The starting design was an antibody Fv directed at a carboxymuconolactone decarboxylase family protein from Microbacteriaceae. All structures and binding effects described here come from computed models, and none was measured.

Starting design: VH: DVQLQESGPSLVKPSQTLSLTCSVTGDSVSSRHWSWIRKFPGNRLEYMGYVRYRGSALYNPSLKSRISITRDTSKNQYYLDLNSVTTEDTATYYCANFRLKYWGQGTLVTVSA VL: DIVLTQSPATLSVTPGNSVSLSCRASQSISSSLHWYQQKSHESPRLLIKYASKLESGIPSRFRGRGRGTRFRLSINSVETEDFGMYFCQQDYKLPFTFGGGTKLEIK

Target: MEPVERLRRLAVDGEHSRSLAPRSLDGRSLALSRIAALIAVGGPEASFGSEVDAAISEGATAEEIVDVLAGVIPVAGMPRAVAAAPKLALALGYDDLLEAD

Predicted complex (target, then binder):
Amino acid sequence: MEPVERLRRLAVDGEHSRSLAPRSLDGRSLALSRIAALIAVGGPEASFGSEVDAAISEGATAEEIVDVLAGVIPVAGMPRAVAAAPKLALALGYDDLLEAD
Amino acid sequence: DVQLQESGPSLVKPSQTLSLTCSVTGDSVSSRHWSWIRKFPGNRLEYMGYVRYRGSALYNPSLKSRISITRDTSKNQYYLDLNSVTTEDTATYYCANFRLKYWGQGTLVTVSA
Amino acid sequence: DIVLTQSPATLSVTPGNSVSLSCRASQSISSSLHWYQQKSHESPRLLIKYASKLESGIPSRFRGRGRGTRFRLSINSVETEDFGMYFCQQDYKLPFTFGGGTKLEIK
Repeated sequence: MEPVERLRRLAVDGEHSRSLAPRSLDGRSLALSRIAALIAVGGPEASFGSEVDAAISEGATAEEIVDVLAGVIPVAGMPRAVAAAPKLALALGYDDLLEAD
Repeated sequence: DVQLQESGPSLVKPSQTLSLTCSVTGDSVSSRHWSWIRKFPGNRLEYMGYVRYRGSALYNPSLKSRISITRDTSKNQYYLDLNSVTTEDTATYYCANFRLKYWGQGTLVTVSA
Repeated sequence: DIVLTQSPATLSVTPGNSVSLSCRASQSISSSLHWYQQKSHESPRLLIKYASKLESGIPSRFRGRGRGTRFRLSINSVETEDFGMYFCQQDYKLPFTFGGGTKLEIK
């Protein structure tokens, strides 16, 4: 299915079938993209944990995951990034950061 | 402040499952990530894997088909199960926090007939 | 897997002299390299985290440096309690790995 047809079915026709699931984006990139989305919407701690787990399982580094936080500030804003930082620290196992602040 | 203590059998027969418990005091098992490490004869250390604060686990790929790390938050304990052991699994086993600052005392497990 | 190669395997030193231990990574690990001491019948003790940050309670004669693939642990004026095994460890990428160790022994 061509990308324009997938976009049409998702956005215009309201279709949500397995044929429209991500297939070209690798698992690492998809997990990092989902972390960025969670930062922007103010997602719950459990969702951060799940997506950080997925990212690490696909070979992402802690540096890359922190880069997602830093990199989304121009789009999501500083308040969202500040709110997300402790959830990411917990998911990454950065105990010192959680205690210091 | 955080203290960890390994417990379990010191002798396991080949082909059986090695099962160890780590008891944690001074912190909650449900609040952090927790690790298992082993040291073979000859001073080689191997990171085995960890359980996350949400209960899922990540494993060293070399052990993936044989290893399970789980927890019981009501007992404040987490566990190592290593299936189908051979004499090559003879080692001192340590539990530790994720960042490997706090370690248990270690327990020697010998795999022999 | 990221291989950490420590050298020398054994280092003999007279107390009061200074030493330097090497750890080389098979690929860049940024600064995600940590140093441990282990004495006989003890658990590993964290000395240096993130290549150069001295852990609380560790004497200032211990110093770490490096980034990327080459790291060193220095001990100025070695004391008798410093003899034992030293390991480097990376947590940059799974699986986390340890170096083979350097034994520091009295000359």

Binder residues carry H: for the heavy chain or L: for the light chain and are numbered sequentially along each chain, without an antibody numbering scheme. Residues with no prefix belong to the target.

CDR-H2 lay along a helical stretch of the target, where H:Arg52 formed a salt bridge with Asp53 and H:Arg54 rested on Ala46. CDR-H1 and CDR-H3 met the segment from Leu90 onward: H:Arg32 paired with Asp95 and Glu99, H:Phe98 lay against Gly93, and H:His33 and H:Arg99 hydrogen-bonded to the backbone. CDR-L3 covered Ile56 and the loop residue Thr61. Each trial was built on and compared with the template, meaning the best design up to that point.

Trial 1 made H:Y50W, which, per the model, probably enhanced recognition of the target. This CDR-H2 tyrosine had only grazed Ile56, and the tryptophan grazed Asp53 instead. Elsewhere, H:His33 gained a hydrogen bond to the Leu90 backbone and H:Phe98 settled against Leu92, while H:Arg99 lost its bond to the Gly93 backbone. With so little direct contact, the larger ring may have helped by shifting how its neighbours sat. The variant became the template.

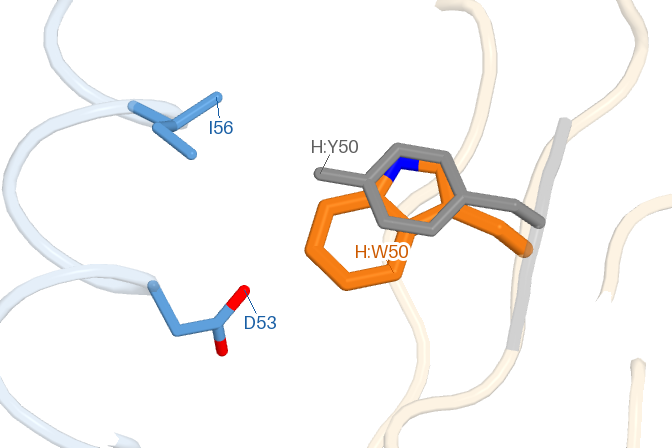
H:Y50W beside Asp53 and Ile56, with the old side chain in gray, the new one in orange and target residues in blue. Each close-up shows one of several predicted models, with close polar atoms joined by dashes; the description keeps to bonds found in a majority of the models.

Trial 2 made H:R99Y, and all told the variant was predicted to bind more weakly. The CDR-H3 arginine had hydrogen-bonded to the Leu92 backbone and leaned on Tyr94. With tyrosine, the model found no reliable placement for the binder. A rigid ring may be a poor substitute for a flexible side chain that can reach a backbone carbonyl. The change was dropped.

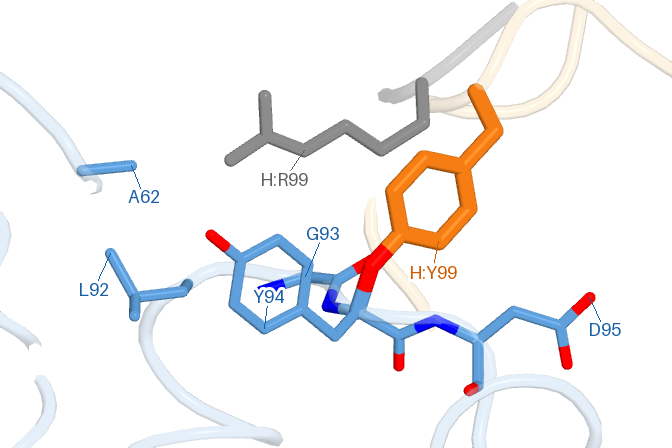
H:R99Y with Ala62, Leu92, Gly93, Tyr94 and Asp95 of the target.

Trial 3 combined H:R32N/R54K/F98L/R99I, and its computed affinity came out far behind the template's. The original residues had supplied the Asp95 salt bridge, the Leu92 backbone bond and packing on Ala46, Leu92, Gly93 and Tyr94. The variant could not be positioned with confidence. Asparagine lacks the charge for a salt bridge and isoleucine has no side-chain donor, but no single change could be blamed. The set was discarded.

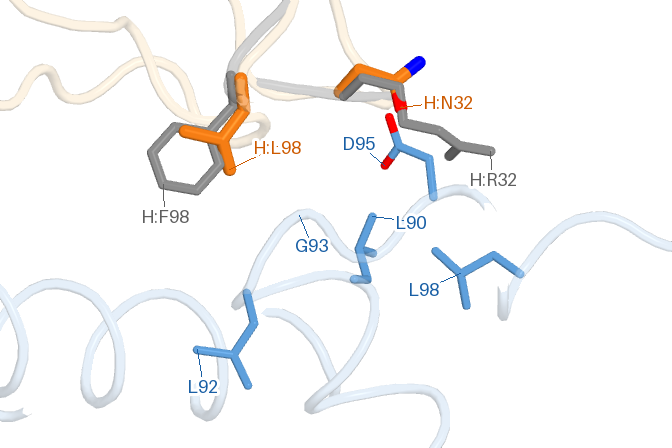
H:R32N/F98L laid onto the earlier design's pose, near Leu90, Leu92, Gly93, Asp95 and Leu98.

Trial 4 made H:S31R, which was expected to leave affinity about the same. Serine and arginine alike only brushed Leu90 from CDR-H1. The added length and charge apparently found no useful partner in this setting, and the template stayed as it was.

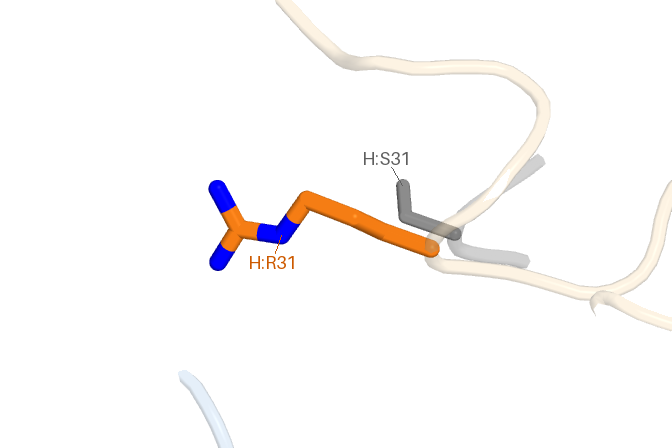
H:S31R, with no target residue near enough to be drawn.

Trial 5 combined H:R54N/L58Y/F98Y with L:Y92R, and per the model this probably impaired recognition severely. In the template, H:Arg54 had contacted Ala46, H:Leu58 had lain on Asp53, H:Phe98 had covered Leu92 and Gly93, and L:Tyr92 had rested on Thr61. No trustworthy complex emerged to show which contacts survived. Changing size or polarity in three loops at once may have spoiled the fit, and none of the changes was kept.

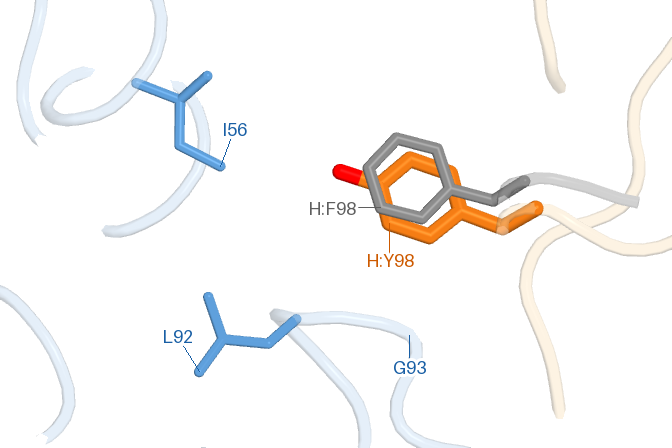
H:F98Y with Ile56, Leu92 and Gly93 of the target.

Trial 6 combined H:R54H/S56V with L:Y92L, and overall the variant was predicted to bind more weakly. H:His54 lay against Gly49 where arginine had met Ala46, and H:Tyr53 also gained contact with Gly49. H:Val56 lost the serine's slight touch on Asp53, while L:Leu92 still covered Thr61. Losing a polar group near Asp53 or a ring over Thr61 could each have been costly, but the trial did not separate them. The template was retained.

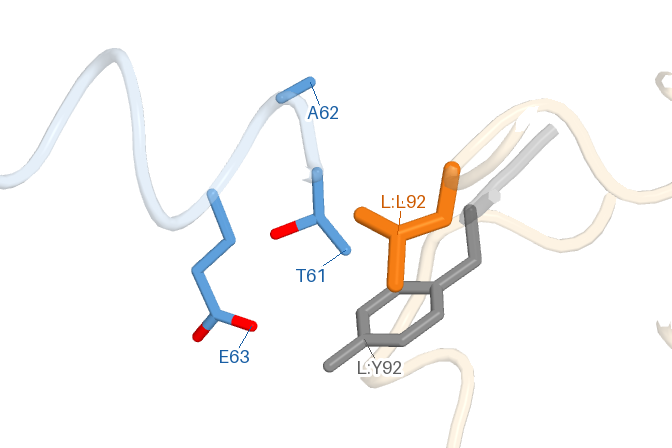
L:Y92L beside Thr61, Ala62 and Glu63.

Trial 7 made H:F98Y alone, and its predicted affinity came out even with the template's. Tyrosine covered Leu92 and Gly93 as phenylalanine had. H:Arg52 lost a hydrogen bond to the Ala91 backbone and L:Glu55 came close to the like-charged Asp96, with no evident net cost. The hydroxyl seemed tolerated, so it was unlikely to explain trial 5 by itself. Phenylalanine stayed.

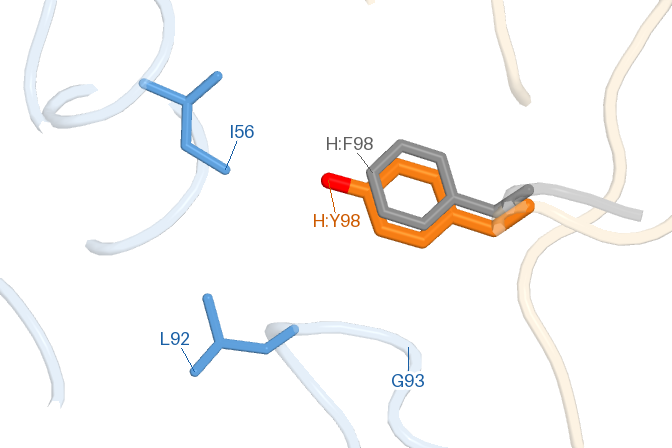
H:F98Y shown with Ile56, Leu92 and Gly93.

Trial 8 combined H:S31R/Y53G with L:L94V, which together were expected to raise affinity. H:Arg31 still only brushed Leu90. Glycine gave up the tyrosine's packing on Leu90 and its hydrogen bond to the Glu45 backbone, while L:Val94 sat against Ile56, which the leucine had merely skimmed. H:Trp50 gained a hydrogen bond to Asp53, H:Arg52 closed onto Ala91, and H:Arg99 moved from Tyr94 to Gly93. H:His33 lost its backbone bonds to Leu90 and Ala91.

Removing a bulky ring may have let CDR-H2 seat better, and the shorter valine may have suited Ile56. Neither was tested alone, although H:S31R had been neutral by itself. All three changes entered the template.

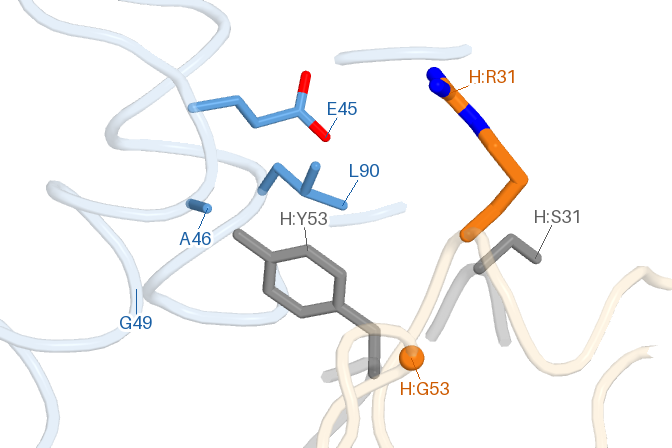
H:S31R/Y53G with Glu45, Ala46, Gly49 and Leu90 of the target.

Trial 9 combined H:R31S/W50Y/R52M/G53Y, which, according to the model, probably impaired recognition greatly. H:Arg52 had formed a salt bridge with Asp53 and hydrogen bonds to the backbones of Gly49 and Ala91, tying together both target segments. Methionine only lay against Asp53. H:Tyr50 lost the tryptophan's hydrogen bond to Asp53 and most of its packing, while H:Ser31 still skimmed Leu90.

The restored H:Tyr53 bonded to the Gly49 backbone and covered Gly49, Leu90 and Ala91, and H:His33 regained its Ala91 bond, but these did not compensate. Stripping Asp53 of polar partners was a plausible cause, though three earlier changes were reversed at the same time. The variant was set aside.

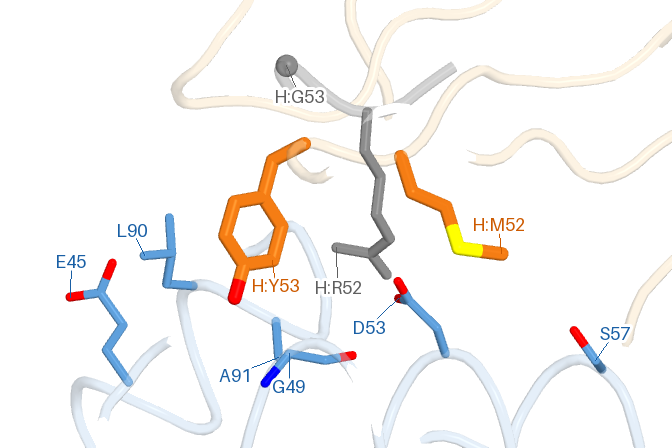
H:R52M/G53Y, with the old binder laid onto the new pose, near Glu45, Gly49, Asp53, Ser57, Leu90 and Ala91.

Trial 10 made L:Y92I, and on balance the variant was predicted to bind more weakly. Isoleucine kept the CDR-L3 contact with Thr61 and added one with Glu63. H:His33 also gained contact with Leu90, and H:Arg99 with Tyr94, so the contacts did not explain the decline. A flat ring may simply suit this loop better than an aliphatic side chain, which would also fit trial 6. Tyrosine stayed.

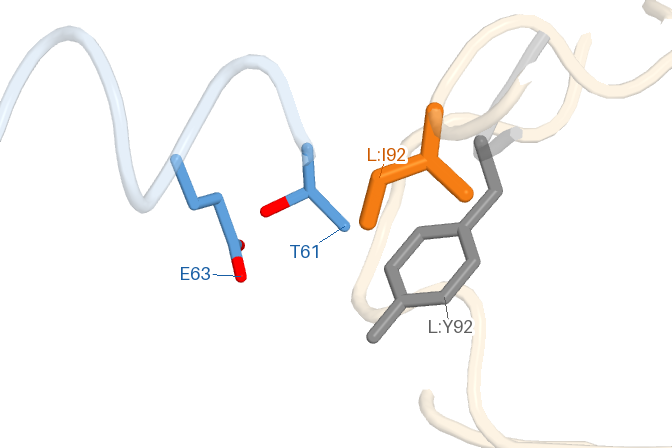
L:Y92I beside Thr61 and Glu63.

Trial 11 made L:K93R, whose computed affinity came out level with the template's. Both long, basic side chains lay against Thr61, and arginine added a hydrogen bond to the Gly59 backbone. Such a bond may gain little if it merely replaces one to water. Lysine was retained.

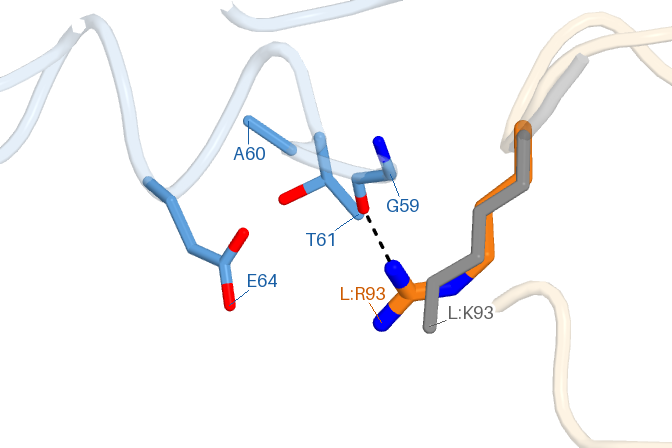
L:K93R with Gly59, Ala60, Thr61 and Glu64 of the target.

Trial 12 made H:S56N, which was expected to raise affinity. The CDR-H2 serine had been only marginally in touch with Asp53, whereas asparagine hydrogen-bonded to it. The slightly longer side chain probably brought a donor within comfortable reach of the aspartate. The change was carried forward.

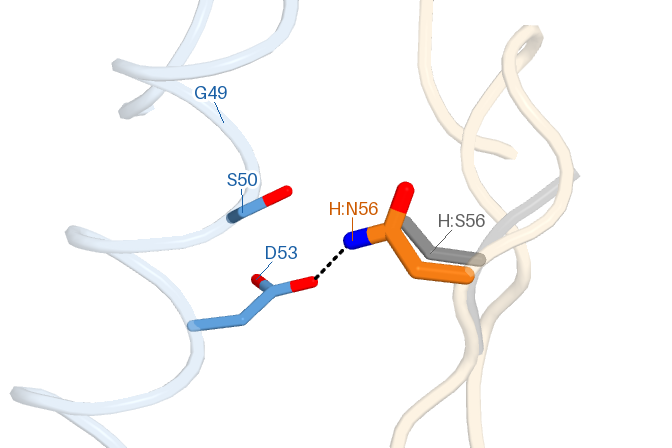
H:S56N beside Gly49, Ser50 and Asp53.

Trial 13 combined H:R32K/R54A with L:S30G/Y50A, and per the model this probably enhanced recognition. H:Lys32 preserved the Asp95 salt bridge and added packing on Leu90. H:Ala54 kept only a trace of the contact with Ala46, and L:Gly30 and L:Ala50 gave up faint contacts with Glu63 and Tyr94, respectively. H:His33 recovered its Ala91 backbone bond and H:Trp50 gained packing on Ile56, although H:Asp27 approached the like-charged Asp95. Trimming peripheral side chains may have let the centre fit better, but the credit belonged to the set, which became the template.

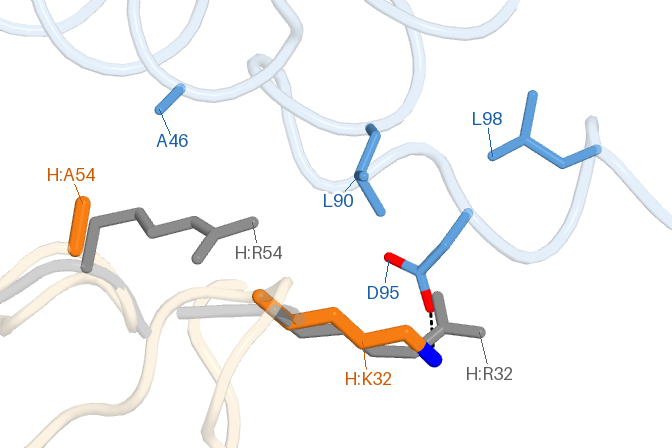
H:R32K/R54A with Ala46, Leu90, Asp95 and Leu98 of the target.

Trial 14 made H:N56R, and all told the variant was predicted to bind more weakly. In this template the asparagine only skimmed Ser50 and Asp53, so its earlier hydrogen bond was not a fixed feature. Arginine pressed against Asp53 without forming a salt bridge. H:His33 gained a bond to Asp53, but H:Trp50 lost both its bond and its packing there, and H:Phe98 left Gly93. The long side chain probably crowded an aspartate that already had partners. Asparagine stayed.

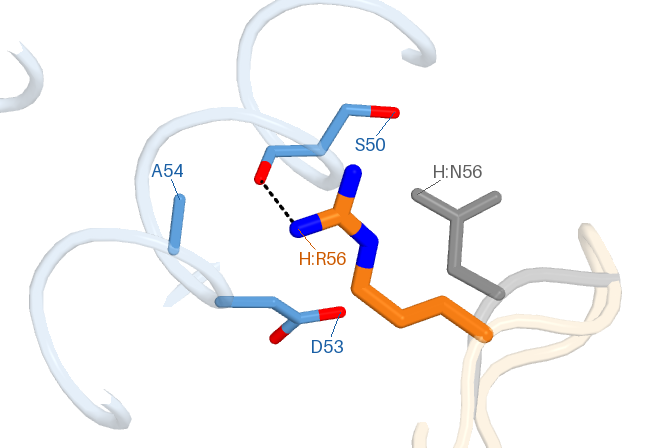
H:N56R beside Ser50, Asp53 and Ala54.

Trial 15 combined H:K32L/L58E/K101L with L:Y92D, and its predicted affinity came out far behind the template's. H:Lys32 had engaged Leu90 and Asp95, H:Leu58 had covered Asp53 and Ser57, and L:Tyr92 had lain on Thr61, while H:Lys101 had no stable contact. The model left the variant's placement uncertain. Removing a salt-bridge partner and adding carboxylates to face an acidic surface were likely liabilities, though neither was isolated. The changes were rejected.

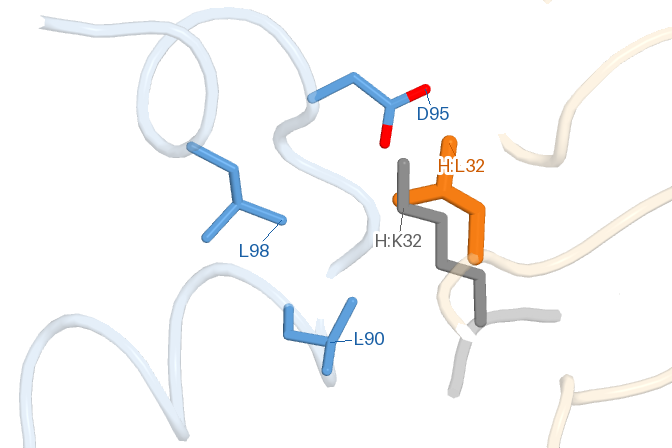
H:K32L with Leu90, Asp95 and Leu98 of the target.

The best design overall was therefore that of trial 13, carrying H:S31R/R32K/Y50W/Y53G/R54A/S56N and L:S30G/Y50A/L94V. It was predicted to bind far better than the start, with a confidently modelled interface in which H:Arg31 now formed a salt bridge with Glu45.

Final design: VH: DVQLQESGPSLVKPSQTLSLTCSVTGDSVSRKHWSWIRKFPGNRLEYMGWVRGAGNALYNPSLKSRISITRDTSKNQYYLDLNSVTTEDTATYYCANFRLKYWGQGTLVTVSA VL: DIVLTQSPATLSVTPGNSVSLSCRASQSIGSSLHWYQQKSHESPRLLIKAASKLESGIPSRFRGRGRGTRFRLSINSVETEDFGMYFCQQDYKVPFTFGGGTKLEIK

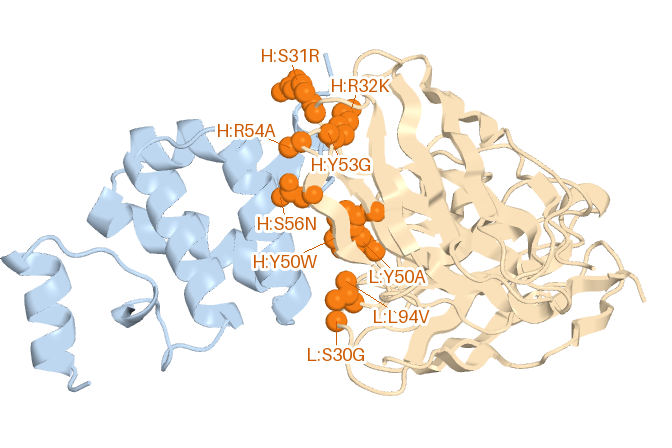
The final complex, with the target in pale blue, the binder in pale orange and side chains that differ from the start as orange spheres.

For this target, the predictions favor a binder centred on Asp53 and the segment from Leu90 to Asp95. Around Asp53, they favor H:Arg52 for charge pairing and backbone bonds, H:Trp50 for packing and hydrogen bonding, and a modest polar residue such as H:Asn56. Along the other segment, they favor lysine or arginine at H:32 facing Asp95, phenylalanine or tyrosine at H:98 over Leu92 and Gly93, and H:Arg99 reaching the backbone. L:Tyr92 and either lysine or arginine at L:93 suit Thr61. H:Leu58, L:Val94 and small residues at H:53 and H:54 belong to the best design, though none was tested singly.

The predictions argue against tyrosine at H:99, isoleucine at L:92 and arginine at H:56. Less directly, they warn against removing the basic partners of Asp53 and Asp95 or adding acidic groups at the interface. Extra contacts alone did not ensure better predicted binding, so a change is best judged by what it does to its neighbours as well.